Interviewer: What chemical problem does this site on a Bet v I/Major latex protein domain-containing protein from fabids pose for a minibinder?

Designer: It mixes greasy side chains with charged groups and exposed backbone. A binder has to cover the former without leaving the latter stripped of water and unpartnered. All structures and outcomes here are computed, not measured.

Interviewer: The target sequence is MAALTFTEEFTSTVEAKRLFTAMILEGDSLLPRLLPQVVKSIETIEGNGGPGTVKKLTFAEGQHVKHRIDALDKDNLTHSYTAIDGVILLDKFESIAYDIKFEATPGGGCKGTFVSKYFPKPDAEIKEEEIKEGKEKAAALYKVVEDYLVANPQACA

The starting binder is MSPRRRELEELGLTLEEQFRWAIQVIRALQEEGFPSERASRLFDEALEVAREVIAEMRRRRRQ

Here is the predicted structure of the unmutated complex.
């Protein structure tokens, strides 16, 4: 099964550890408590937070996604996880694997690298427009988090 | 102030908590794949909340 691999790189003036913390490590969820009409539950159904852990997010309308944590390295600022089940696979993909890395740059900023690998089902017809739209939305999320950290120097310090 | 952010204020959320709520909404909708017009509207509301929080934090720093 041939994977479709996409790489996105972003730079920031924000320190790498702060971005990693805000994007990856801050896992508190207010959604089941404060927006149950969208997110019904977030459950760890296997594992204890390390590699091999499976988390299931159940939406209020009954759909779900399952993520498997493949790696988390707080010292090297890397994180890998795989969507192994659920609506995000669009009945077209067996899985989607994500690899994320933040690297410090000279002068105090960082470079973020986001790799996604889409593993299609046999005979699936894949349109790149579907993938590009998701990437644009991920870039918007990254920008909002960056702006927040600039506006709030103590956050994720 | 947007209606969604006013609602979060009435629940007693701090600015940091309001931002975290917004980011969690956005991430959850990305996982769902934006399947409906309701989901798309909620995504826009969450972005609006996030942007309002950032603007408010900037204002407080200038005081």
């Amino acid at each position: 099964m041939a994977a479709l691999t996409f790489t996105e790189e972003f730079t920031s003036t924000v320190e790498a550890k702060r971005l990693f913390t805000a994007m990856i490590l801050e896992g508190d969820s207010l959604l089941p408590r404060l927006l149950p009409q969208v997110v019904k539950s977030i459950e760890t159904i296997e594992g204890n937070g390390g590699p091999g852990t499976v988390k299931k997010l159940t939406f209020a309308e009954g759909q779900h996604v399952k993520h498997r944590i493949d790696a988390l390295d707080k010292d090297n600022l890397t994180h890998s996880y795989t969507a192994i089940d659920g609506v995000i696979l669009l009945d077209k993909f067996e899985s989607i694997a994500y690899d994320i890395k933040f690297e410090a740059t000279p002068g105090g900023g960082c470079k973020g690298t986001f790799v996604s690998k889409y593993f299609p089902k046999p005979d699936a017809e894949i349109k790149e427009e579907e993938i590009k739209e998701g990437k644009e939305k991920a870039a918007a999320l990254y920008k909002v988090v960056e702006d927040y950290l600039v506006a709030n120097p103590q956050a994720c310090a | 102030m947007s209606p969604r952010r006013r609602e979060l204020e009435e629940l007693g959320l701090t600015l940091e908590e309001q931002f975290r709520w917004a980011i969690q909404v956005i991430r959850a909708l990305q996982e769902e794949g934006f399947p409906s017009e309701r989901a798309s509207r909620l995504f826009d509301e969450a972005l609006e909340v996030a942007r309002e929080v950032i603007a408010e934090m900037r204002r407080r720093r200038r005081q």

Take E17K+A28I. Binder E17 grazes target L30, and binder A28 grazes target L31, V39, L57 and F59. Can the pair be regarded as beneficial?

Designer: No, it is predicted to be highly detrimental, and no reliable complex emerges. Crowding by isoleucine or the charge reversal could be responsible.

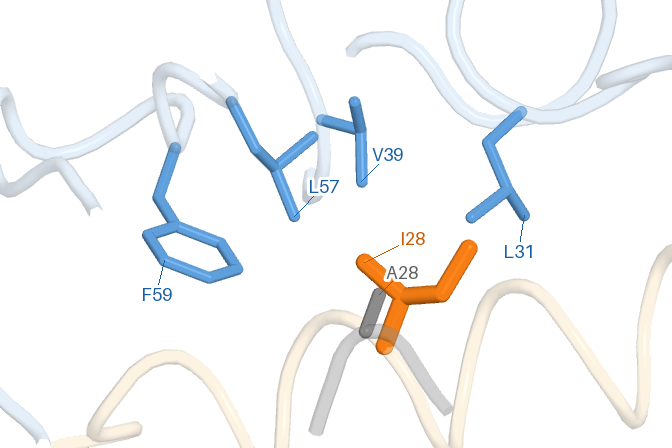
A28I laid onto the earlier pose near target L31, V39, L57 and F59, with the old side chain gray, the new orange and the target blue. The close-ups each come from a single predicted structure, whose polar contacts are dashed; the description keeps to bonds found in a majority of the models.

Interviewer: Binder I54, in helix 3, rests against target V144, D147 and Y148. How does I54V look?

Designer: Very promising: predicted binding improves greatly, making this the running best. Valine keeps target D147 and Y148, while binder L47 now reaches target V144. The smaller side chain may let the helix settle better.

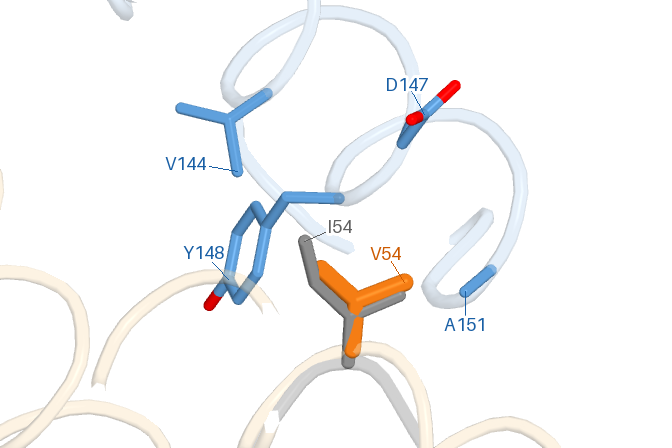
I54V beside target V144, D147, Y148 and A151.

Interviewer: Binder F34, in a loop, touches target K137, and binder V54 touches target D147 and Y148. Is binding gained or reduced with F34Y+V54I?

Designer: Neither; it is predicted to stay about level. Tyrosine keeps target K137 and isoleucine regains V144. Tyrosine might offset the return to isoleucine, but the contacts don't show how. Neither change is kept.

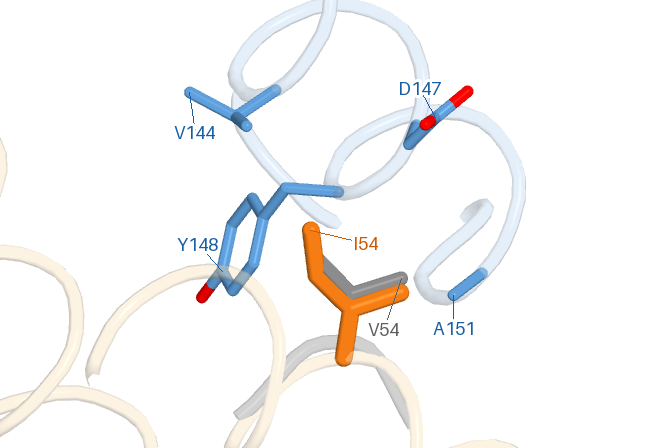
V54I beside target V144, D147, Y148 and A151.

Interviewer: Binder R61, near the end of helix 3, meets target A151 and P153. Is R61L likely to strengthen binding?

Designer: No, it is expected to weaken it sharply. Leucine finds no lasting contact and the binder sits differently, so arginine may help position this end.

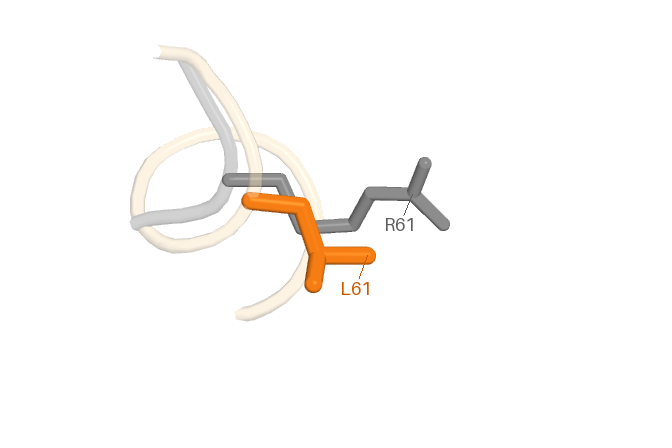
R61L, with the earlier binder laid onto the mutant's pose.

Interviewer: Binder R51, in the same helix, only brushes target V144. Can R51Y be considered beneficial?

Designer: No, the prediction is strongly detrimental, with no dependable placement of the binder. So faint an original contact doesn't explain that.

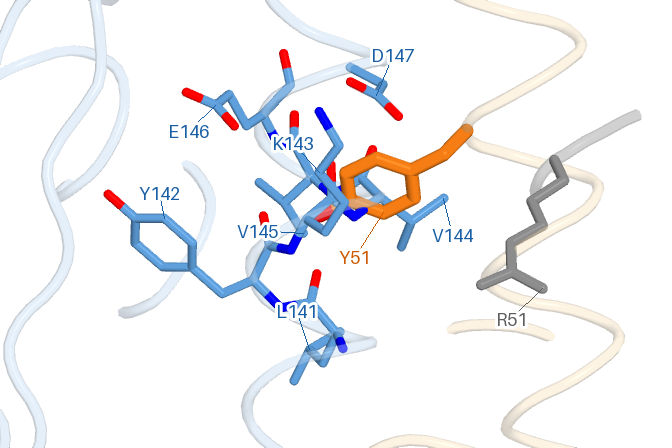
R51Y laid onto the earlier pose, with target L141 through D147.

Interviewer: In helix 2, binder V25 touches target V38, and binder E31 touches target L57 and H67. How does V25E+E31D look?

Designer: Very poor; predicted binding deteriorates badly, and the pose becomes uncertain. Burying a charge against valine could be costly, as could shortening the glutamate, but their effects can't be separated.

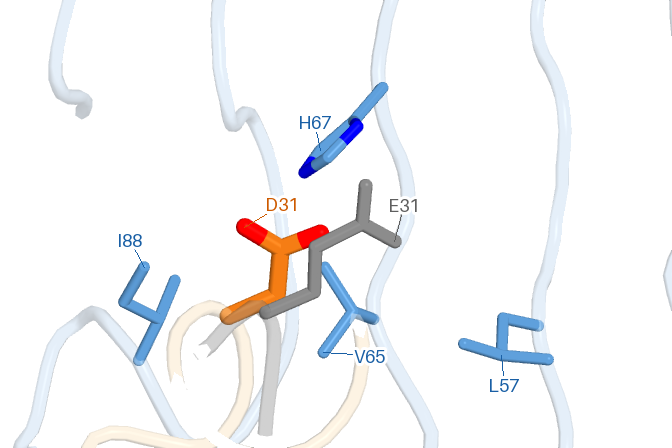
E31D with target L57, V65, H67 and I88.

Interviewer: Binder A50, in helix 3, sits against target V144. Is binding gained or reduced with A50G?

Designer: Neither; modelled binding is essentially unchanged, and alanine stays. Glycine just skims target V144, while helix 2 trades some polar contacts for others. The methyl group seems to contribute little.

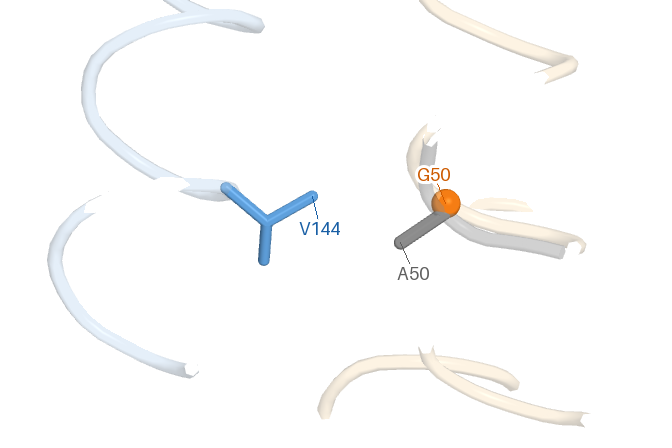
A50G beside target V144.

Interviewer: Binder E32, in helix 2, lies on target F59, close to the negative E61. Is E32I likely to strengthen binding?

Designer: Yes, a gain is predicted, and it joins I54V in the running best. Isoleucine contacts target F59, Q63, H64 and V65, with a backbone hydrogen bond to I88. It probably both relieves charge repulsion and covers nonpolar surface.

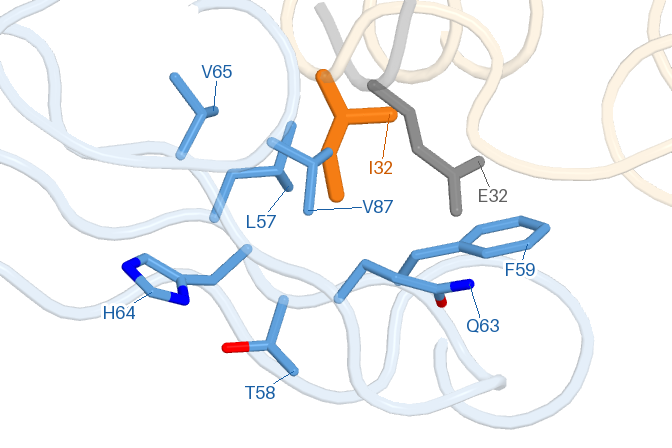
E32I among target L57, F59, Q63, H64, V65 and V87.

Interviewer: Binder R27, also in helix 2, hydrogen-bonds to the backbone of target M23. Can R27M be regarded as beneficial?

Designer: No, it is computed to be very detrimental. Methionine only grazes target M23 and L141. Its side chain cannot donate that hydrogen bond, which plausibly accounts for the loss.

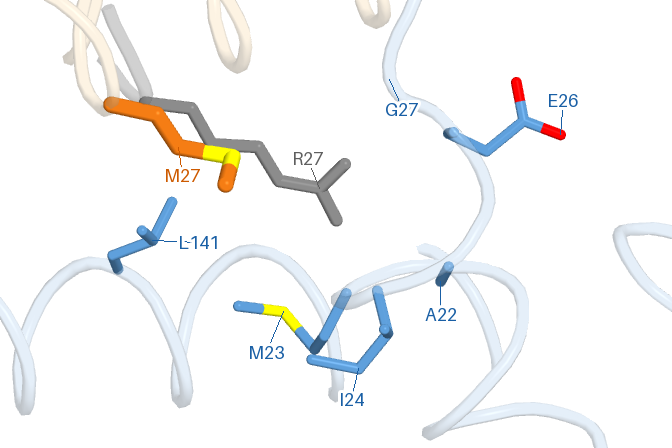
R27M near target M23, E26, G27 and L141.

Interviewer: Binder R51 now lightly touches target A140 and V144. How does R51G look?

Designer: Poor; predicted binding deteriorates. Glycine makes no persistent contact, and binder L47 loses target V144. Since tyrosine also fares badly, arginine may matter through its charge or its support of the helix.

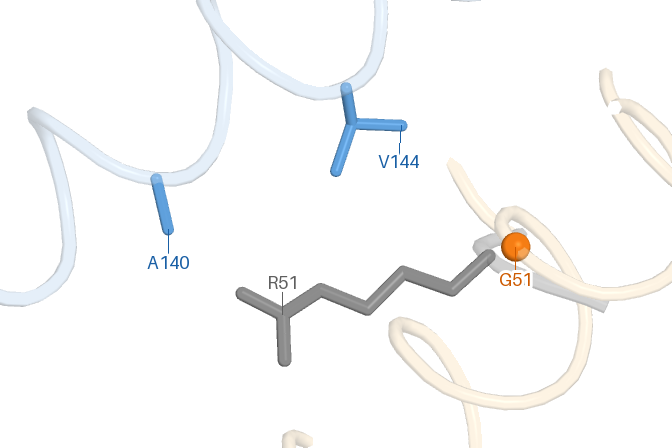
R51G with target A140 and V144.

Interviewer: Binder F34 leans on target K137, and binder R58, in helix 3, forms a salt bridge with target D147. Is binding gained or reduced with F34V+R58A?

Designer: Greatly reduced, in the prediction. Valine has no stable partner, and alanine merely brushes target A151. Losing the ring, the salt bridge or both could explain it.

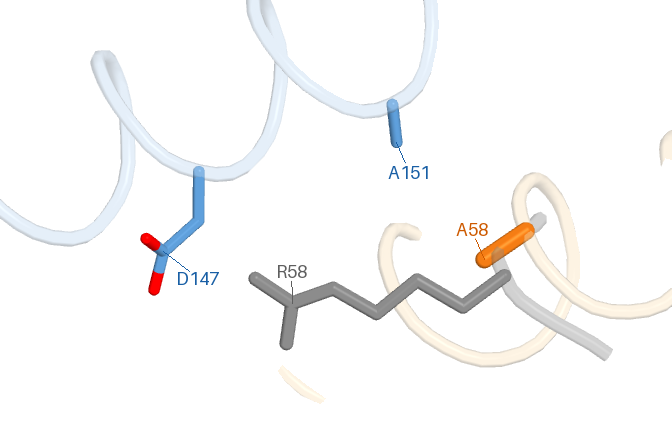
R58A with target D147 and A151.

Interviewer: Given binder R27's bond to the target M23 backbone, is R27Y likely to strengthen binding?

Designer: No, weaker binding is expected. Tyrosine keeps the bond and adds packing against target M23, G27 and L141, so the contacts don't explain the decline. Perhaps a rigid ring fits less comfortably than a flexible chain.

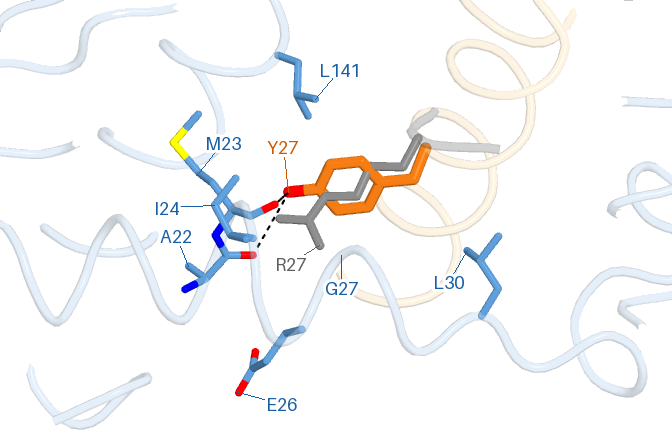
R27Y near target M23, G27, L30 and L141.

Interviewer: Can A50I be considered beneficial, where the binder's alanine meets target V144?

Designer: No, it is predicted to be severely detrimental. Isoleucine still touches target V144, but binder F19 loses that residue, and binder I23 loses target L141 and V145. Since glycine is tolerated, extra bulk probably pries helix 2 away.

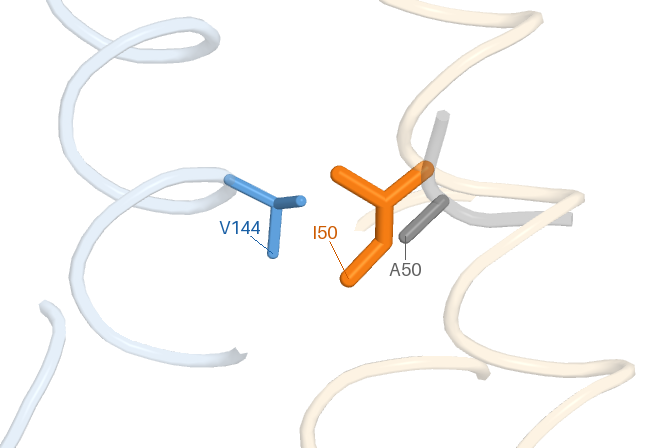
A50I beside target V144.

Interviewer: Binder F19, in helix 2, covers target V144, V145 and Y148, while binder loop residue S36 hydrogen-bonds to target E61. How does F19V+S36D look?

Designer: Poor; modelled binding declines. Valine retains only target Y148, and aspartate loses the bond and just skims target Q63. Either reduced packing or an acid near target E61 might be to blame.

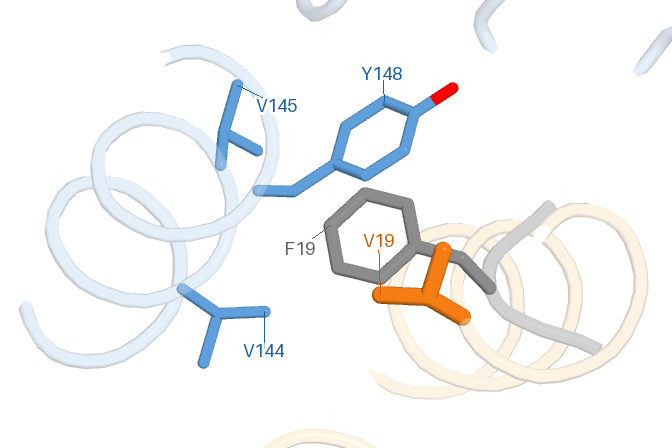
F19V with target V144, V145 and Y148.

Interviewer: Binder I26 rests on target L141, and its neighbor R27 bonds to the target M23 backbone. Is binding gained or reduced with I26R+R27E?

Designer: Predicted binding is sharply reduced, with no credible pose. The pair puts charge against a greasy residue and replaces a hydrogen-bond donor with an acceptor, either of which could hurt.

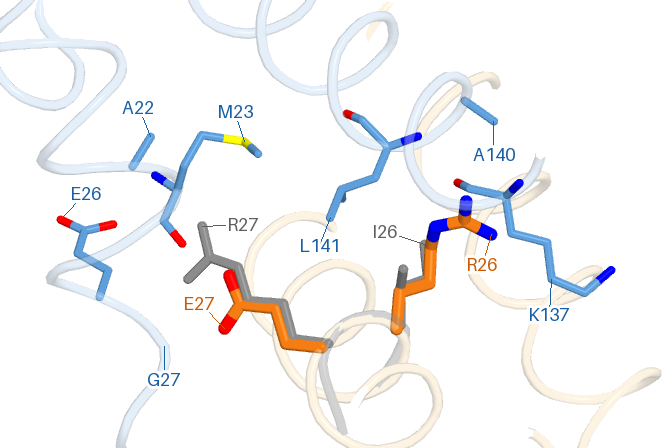
I26R+R27E laid onto the earlier pose near target M23, E26, K137 and L141.

Interviewer: Binder R27 has that same bond, and binder I32 contacts target F59, Q63, H64, V65 and the I88 backbone. Is R27Q+I32M likely to strengthen binding?

Designer: Yes, stronger binding is predicted, and this mutant becomes the running best. Glutamine preserves the bond to target M23. Methionine loses the bond to target I88 but adds L57 and V87 to the packing. Its flexible reach may help, though neither change is tested alone.

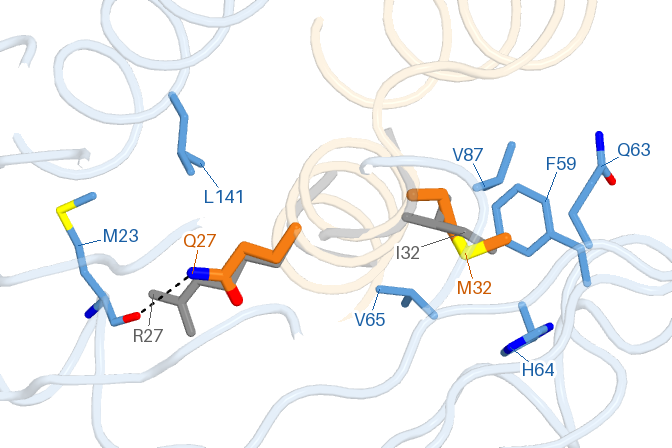
R27Q+I32M with target M23, F59, Q63, H64, V65, V87 and L141.

Interviewer: Binder I23, in helix 2, nestles against target L141 and V145. Can I23M be regarded as beneficial?

Designer: No, it is computed to be detrimental. Methionine keeps target L141 but loses V145, suggesting that a branched shape fits better here.

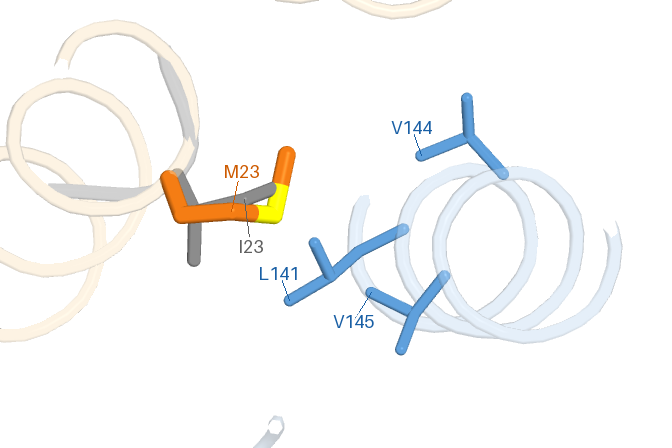
I23M beside target L141, V144 and V145.

Interviewer: Further along that helix, binder L29 touches target F59. How does L29Y look?

Designer: Very poor; predicted binding falls steeply. Tyrosine contacts target V38 instead, and binder Q24 loses its bond to the target D28 backbone. The larger ring probably disturbs the helix's seating.

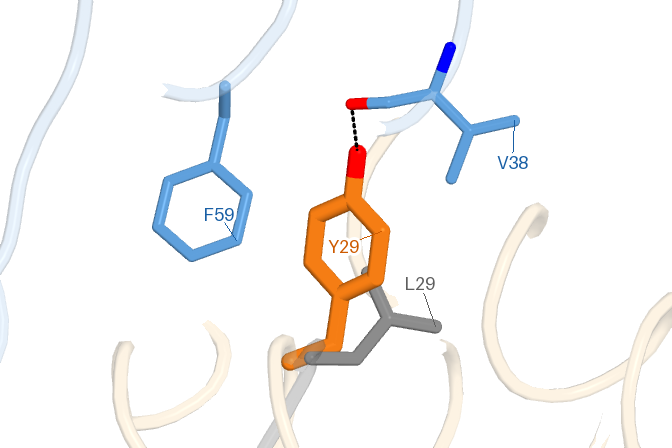
L29Y with target V38 and F59.

Interviewer: Binder R20, in helix 2, bonds to the target D28 backbone and lies against target L30. Is binding gained or reduced with R20Q?

Designer: Heavily reduced, by prediction, and no trustworthy complex appears. Glutamine can donate hydrogen bonds too, so arginine's reach or positive charge may be what matters at this acidic loop.

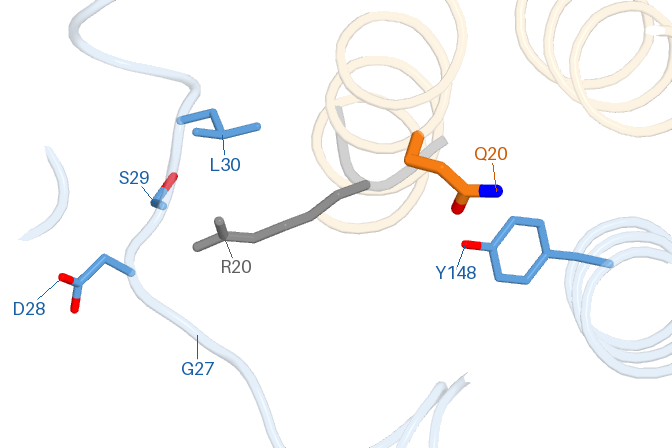
R20Q laid onto the earlier pose near target G27, D28, S29, L30 and Y148.

Interviewer: Which design comes out best overall?

Designer: The one carrying R27Q+E32M+I54V relative to the start. It is predicted to bind far better, with a confidently modelled interface. Its sequence is MSPRRRELEELGLTLEEQFRWAIQVIQALQEMGFPSERASRLFDEALEVAREVVAEMRRRRRQ

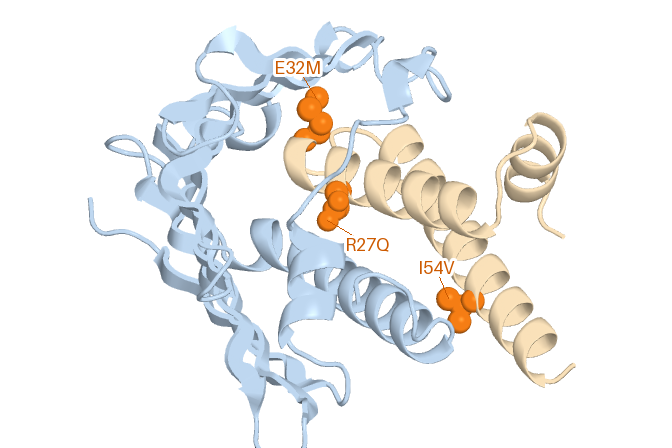
The final complex, with the target pale blue, the binder pale orange and side chains that differ from the start as orange spheres.

Interviewer: What does this target want from a binder?

Designer: The predictions favor a fitted nonpolar face on helix 2. Binder F19, I23 and I26 cover the target helix from L141 to Y148, while binder L29 and a hydrophobic residue at 32, methionine in the best design, cover the patch around target F59. They also favor flexible donors to the target's backbone: arginine at binder position 20, glutamine at 24, and glutamine or arginine at 27.

On binder helix 3, they favor a small residue at 50, valine at 54 and arginines at 51 and 61, with R58 paired to target D147. They argue against bulk at binder positions 29 and 50, methionine at 23 or 27, and an acid at 32. Charges at 25 and 26 also look risky, though that evidence comes only from paired changes.